Biochemist: The target is a flavin reductase from Actinomycetes.

Target sequence: MTTQVNISEKTATELFCEAFGAQAAGVAIITAEGSDGLPGGLTISSLSSVSAEPPIVSFSFKDRTGSAARIIDADSFLIHLIGADNIEIAKLFSISKADKFGDTSTWDRLPTGEPLLHGVSRVLRVRPLGTLNAGPAVVFTAEVTDFIRHDANAAPTVYHARRFHGLGDHSAL

Starting binder: GKIVILYYQDSERYYVYYRFGDYPIVSVMTEDELDDFLEDLENNGYGDYTISDVEFFDDEDELRAALEELFQ

Structural biologist: Every structure and outcome here is computed, so better or worse describes a predicted interface, untested by experiment.

Biochemist: What does Phe20Leu do, in the binder's second strand?

Structural biologist: It scores below the starting design, which remains the incumbent. Phe20 rests against the target's Leu110, Pro111 and Leu116, whereas leucine loses Leu116. The smaller side chain probably covers this hydrophobic patch less well.

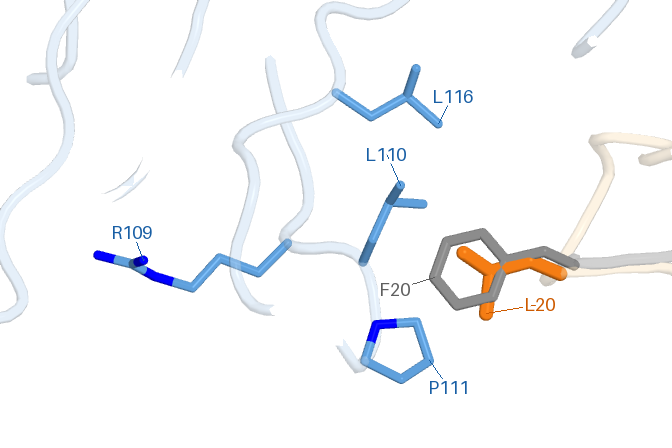
Phe20Leu beside target Arg109, Leu110, Pro111 and Leu116, with the old side chain gray, the new one orange and target residues blue. Each close-up shows one of several predicted models, with close polar atoms joined by dashes; only those that persist from model to model count as bonds in the text.

Biochemist: And Glu68Leu, in the second helix?

Structural biologist: The calculation disfavors it, so Glu68 stays. The glutamate forms a salt bridge with target Arg149. Leucine has no charge to offer and finds no lasting contact, which likely explains the drop.

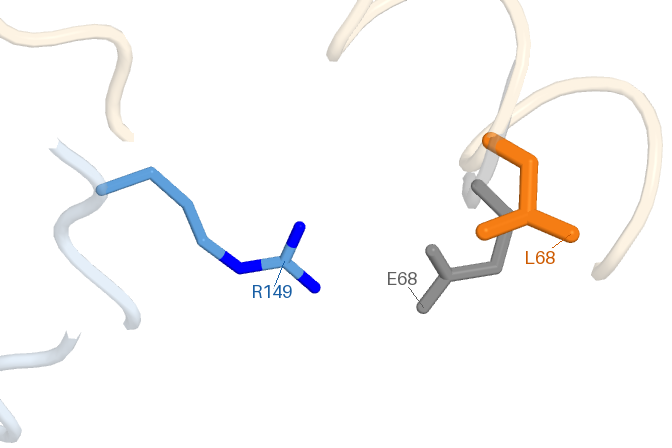
Glu68Leu with target Arg149.

Biochemist: How does Val26Tyr fare, in the third strand?

Structural biologist: It scores far below the incumbent and is dropped. Val26 makes a backbone hydrogen bond with target Phe147, pairing strand with strand. The mutant cannot be placed reliably on the target, perhaps because a large ring keeps the strands apart.

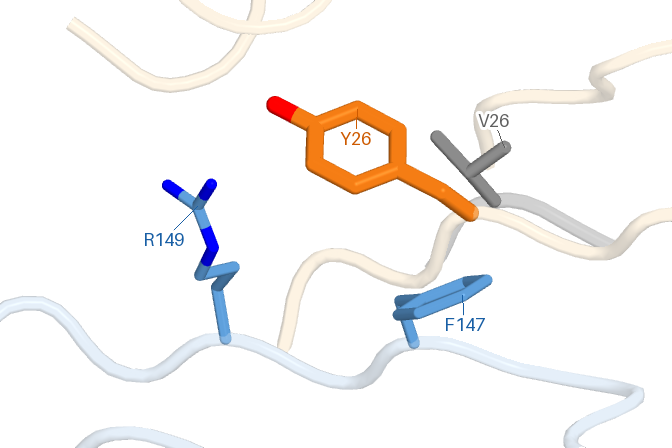
Val26Tyr with target Phe147 and Arg149.

Biochemist: What about Val26Trp/Phe71Tyr?

Structural biologist: This mutant is strongly disfavored and discarded. With no trustworthy binding pose, neither the pairing at position 26 nor Phe71's contact with target Arg149 can be traced. Crowding at 26 would fit both aromatic replacements there, but the effect of Phe71Tyr cannot be separated out.

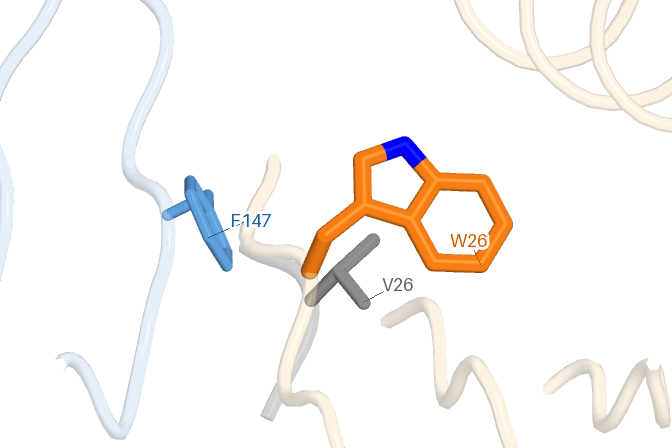
Val26Trp with target Phe147.

Biochemist: What comes of Pro24Gln, in the third strand?

Structural biologist: It is predicted to strengthen binding and becomes the incumbent. Glutamine gives up proline's side-chain contact with target Arg149 but keeps the backbone hydrogen bond to it. Next door, binder Tyr23 gains a hydrogen bond to the backbone of target Leu117. Proline fits strands poorly, so removing it may let this stretch settle.

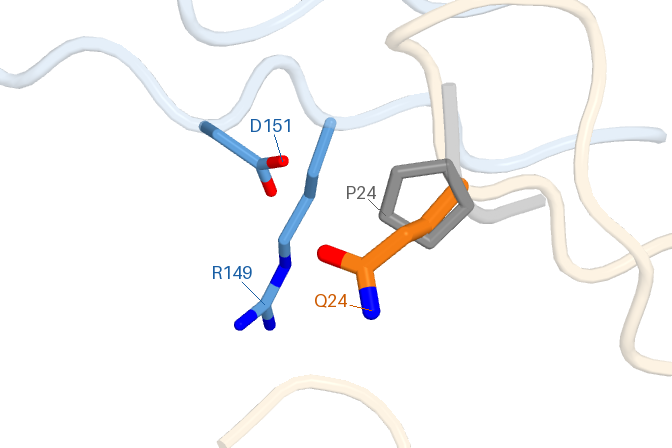
Pro24Gln with target Arg149 and Asp151.

Biochemist: And Asp22Glu, in the loop just before?

Structural biologist: It scores about level, and the incumbent stands. Aspartate only grazes target Arg149, His150 and Asp151, while the longer glutamate hydrogen-bonds to His150. A new bond at an exposed site may simply replace one to water.

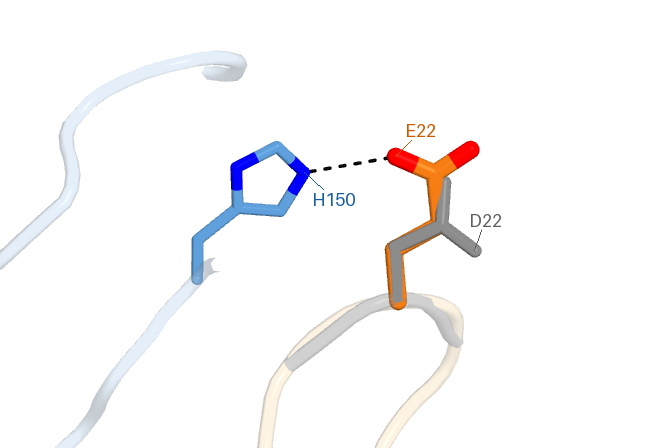
Asp22Glu with target His150.

Biochemist: How does Asp22Asn/Val28Arg compare?

Structural biologist: It scores above the incumbent, and both replacements carry forward. Asn22 gains a backbone hydrogen bond with target Asp151, possibly helped by the removal of a like charge. Arg28 keeps valine's backbone bond to target Thr145, adds salt bridges with Glu53 and Glu143, and lies against Pro54 and Pro55. Arginine's long stem and charged tip suit such a site.

The binder's Tyr8, Ser11 and Tyr15 also gather around target Glu53. Meanwhile Phe20 loses target Leu116, and Tyr23 loses Leu117 and His118. Position 28 shows more new contacts, but neither replacement can take sole credit.

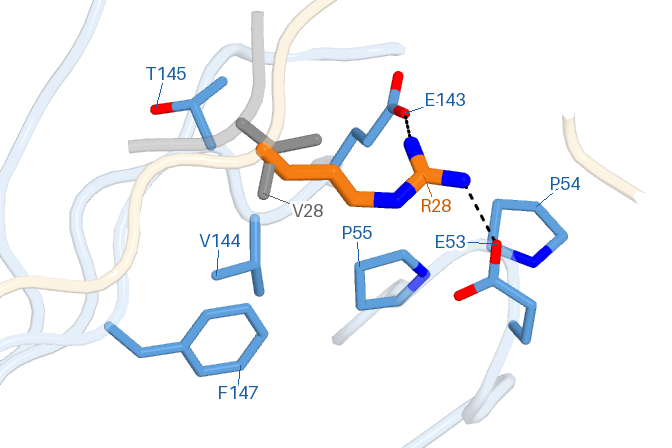
Val28Arg with target Glu53, Pro54, Pro55, Glu143, Thr145 and Phe147.

Biochemist: What happens with Tyr8Ile/Val26Thr, in the first and third strands?

Structural biologist: Predicted binding weakens, so neither is kept. Ile8 loses the tyrosine's contact with target Glu53, and binder Ser11 and Tyr15 lose their hydrogen bonds to it. Thr26 preserves the backbone pairing with target Phe147 but lacks valine's side-chain contact with it, plausibly because it is more polar. Either replacement could be responsible.

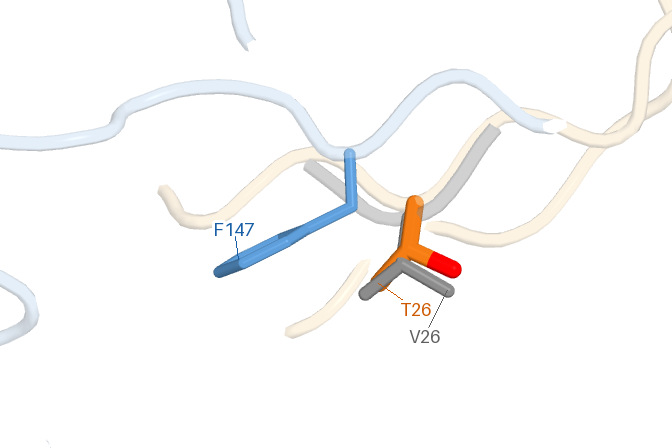
Val26Thr with target Phe147.

Biochemist: And Tyr15Phe/Gln24Leu?

Structural biologist: The pair scores below the incumbent and is set aside. Phe15, in the second strand, lacks the hydroxyl that bonds to target Glu53, and binder Tyr8 and Ser11 let go of that glutamate too. Leu24 retains the backbone bond to target Arg149. That points toward position 15, without clearing the leucine.

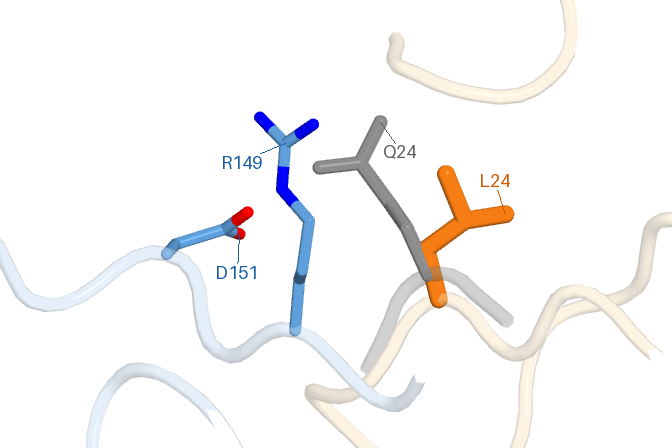
Gln24Leu with target Arg149 and Asp151.

Biochemist: What does Gln24Glu give?

Structural biologist: The calculation sees little difference, and Gln24 stays. The backbone bond to target Arg149 holds, although target Asp151 loses its salt bridge with binder Arg19 and its backbone bond with Asn22. The contacts don't explain why those losses cost so little.

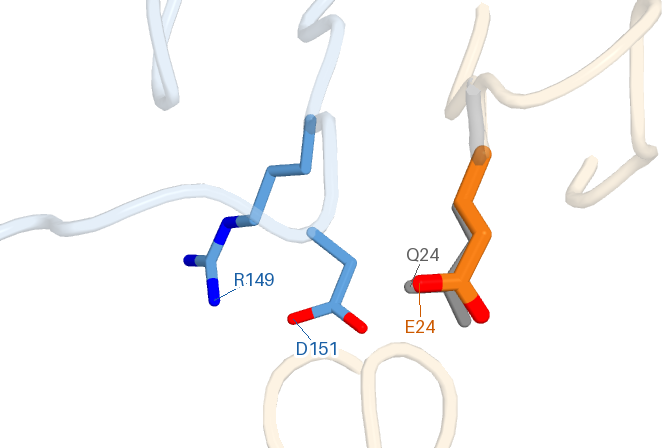
Gln24Glu with target Arg149 and Asp151.

Biochemist: How about Tyr15His?

Structural biologist: It is disfavored, leaving the incumbent in place. Histidine can donate a hydrogen bond, but it is shorter than tyrosine and makes no stable contact with target Glu53. Binder Tyr8 and Ser11 lose Glu53 as well, and Arg28 slips off target Pro54. These contacts appear to depend on one another.

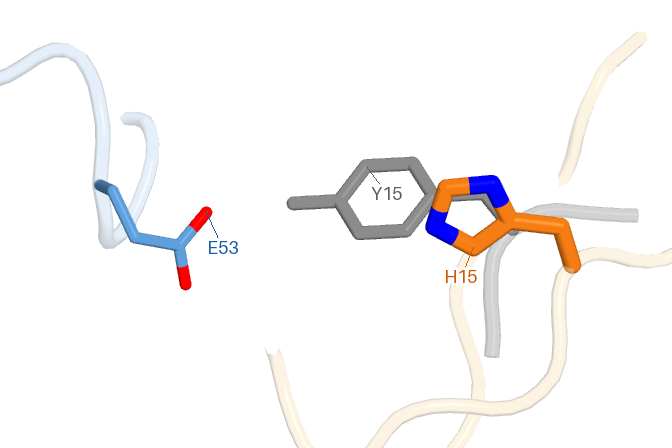
Tyr15His with target Glu53.

Biochemist: Where does Phe20Trp land?

Structural biologist: Roughly even with the incumbent, which keeps Phe20. By now the phenylalanine touches only target Pro111, and tryptophan exchanges that for Leu110. Either ring seems adequate at this edge of the interface.

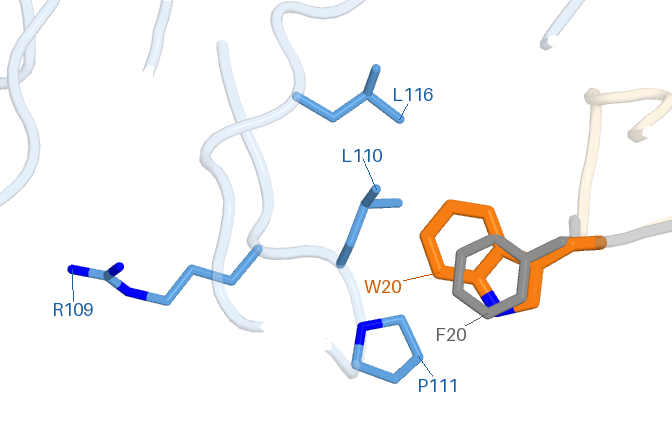
Phe20Trp with target Arg109, Leu110, Pro111 and Leu116.

Biochemist: And Glu60Asp/Arg64His, both in the second helix?

Structural biologist: Predicted binding is essentially unchanged, and neither is adopted. Asp60 sits against target Glu53 as the glutamate does, still acid beside acid. Arg64 merely brushes target Ala52, and histidine brushes Ala52 and Glu53, so little changes at the interface.

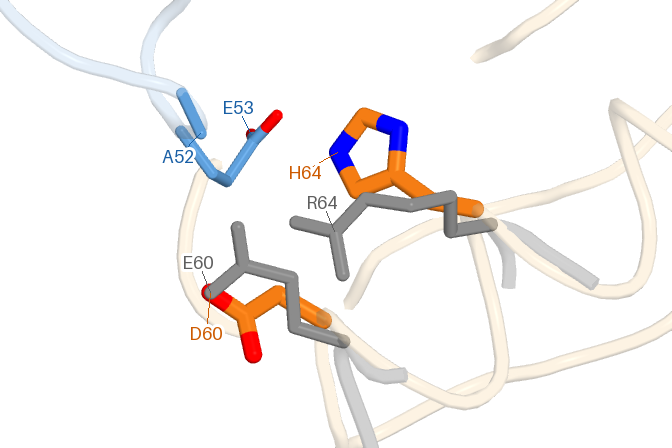
Glu60Asp/Arg64His with target Ala52 and Glu53.

Biochemist: What does Tyr15Arg do?

Structural biologist: It scores below the incumbent, so Tyr15 remains. Arginine could in principle pair with target Glu53, yet it forms no persistent contact, and binder Tyr8 and Ser11 disengage again. Phe20 regains target Leu116 and Tyr23 picks up backbone bonds, without making up the loss. A well-placed hydroxyl apparently matters more here than a complementary charge.

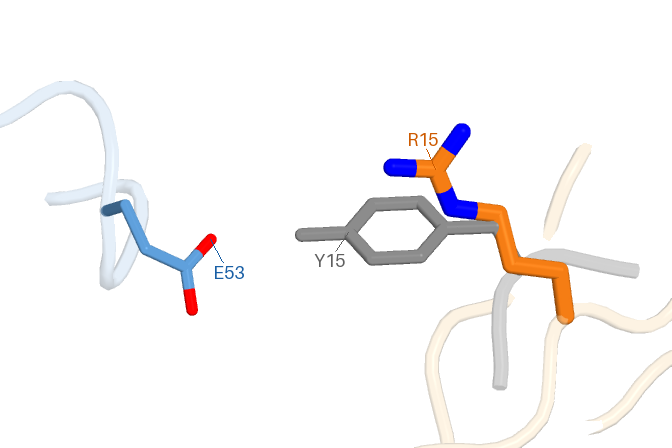
Tyr15Arg with target Glu53.

Biochemist: What about Ser11Gly/Tyr15Phe?

Structural biologist: It is predicted to weaken binding sharply and is dropped. Both hydroxyls that bond to target Glu53 are gone, one from the loop and one from the strand. Binder Tyr8 loses Glu53, Val26 its side-chain contact with target Phe147, and Arg28 its contact with Pro54. Binder Tyr46 now meets target Arg109 and Leu110, suggesting a shifted pose. Glycine may also loosen the loop, though its share is unknown.

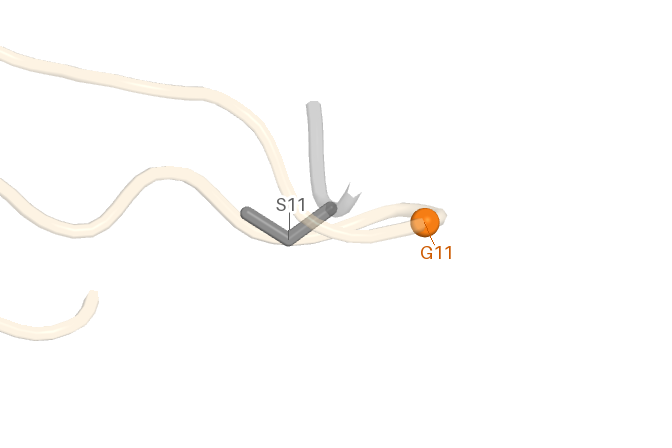
Ser11Gly, with the old binder superimposed on the new pose and no target residue near enough to draw.

Biochemist: And Ser27Ala/Glu68Arg?

Structural biologist: The calculation disfavors this mutant, and the incumbent holds. Ala27, in the third strand, cannot make serine's hydrogen bond to target Asp146. Arg68 forfeits the salt bridge with target Arg149 and brings a like charge near it. Binder Tyr8, Ser11 and Tyr15 also lose target Glu53. Either replacement could contribute, though the result agrees with Glu68Leu.

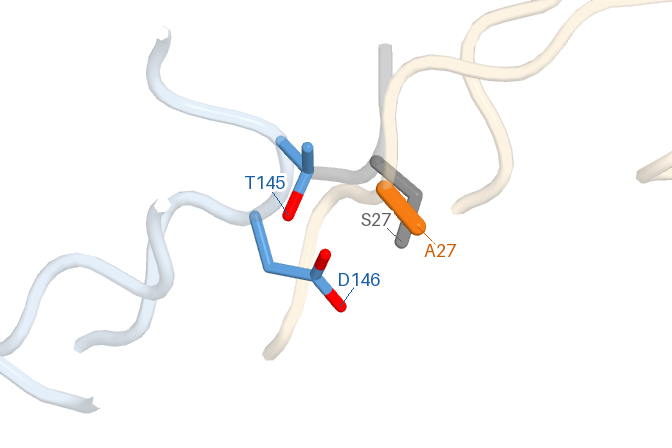
Ser27Ala with target Thr145 and Asp146.

Biochemist: How does Glu60Tyr fare?

Structural biologist: It scores above the incumbent and takes its place. Glutamate touches only target Glu53, while tyrosine lies against both Ala52 and Glu53. The ring probably helps by covering more of this loop and removing a negative charge beside an acid, a charge that Asp60 retained.

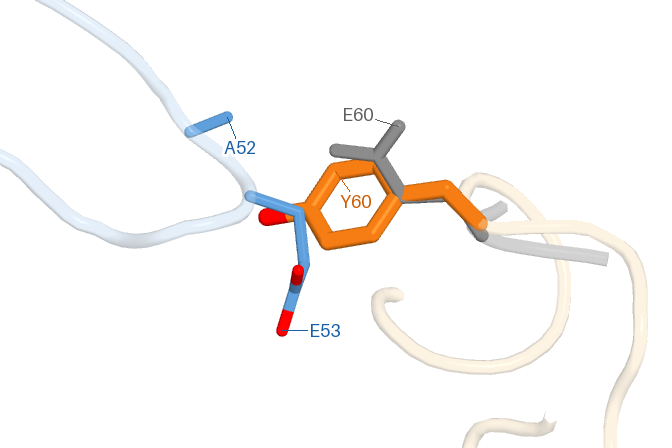
Glu60Tyr with target Ala52 and Glu53.

Biochemist: Which design is best overall?

Structural biologist: The one carrying Asp22Asn/Pro24Gln/Val28Arg/Glu60Tyr. It scores far above the start, and its interface is predicted with confidence.

Final binder: GKIVILYYQDSERYYVYYRFGNYQIVSRMTEDELDDFLEDLENNGYGDYTISDVEFFDDYDELRAALEELFQ

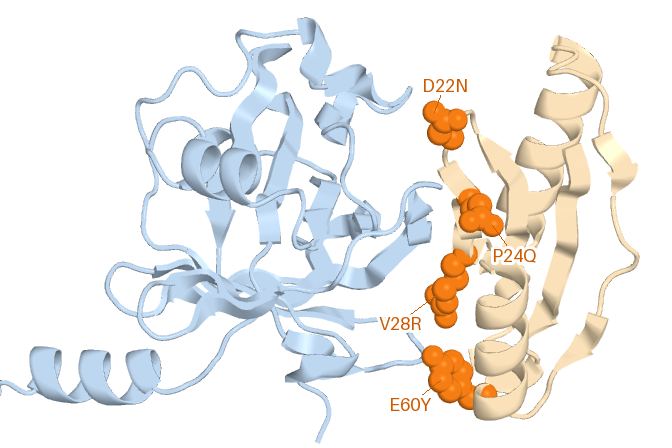
The whole final complex, with the target pale blue, the binder pale orange and side chains that differ from the start as orange spheres.

Biochemist: So what does this target want from a binder?

Structural biologist: The predictions favor a strand that pairs with the target's own, through backbone bonds from binder positions 24, 26 and 28 to target Arg149, Phe147 and Thr145, extended by Asn22 to Asp151. Glutamine or glutamate suits position 24, and compact, hydrophobic valine suits 26. Binder Tyr23 covers target Leu116, Ile148 and His150, Ile25 adds to the cover on Ile148, and Ser27 bonds to Asp146, though these roles are not tested singly.

They also favor surrounding target Glu53 with hydroxyls from binder Ser11 and Tyr15, rings from Tyr8 and Tyr60, and a positive charge from Arg28, which reaches target Glu143 too. At the other end, target Arg149 takes an acid at binder position 68, with Phe71 alongside, and target Asp151 pairs with binder Arg19. Position 20 is peripheral and accepts either phenylalanine or tryptophan.

The calculations argue against large aromatics at 26, proline at 24, leucine at 20, giving up the acid at 68 and replacing Tyr15, even with a residue whose charge looks like a better match.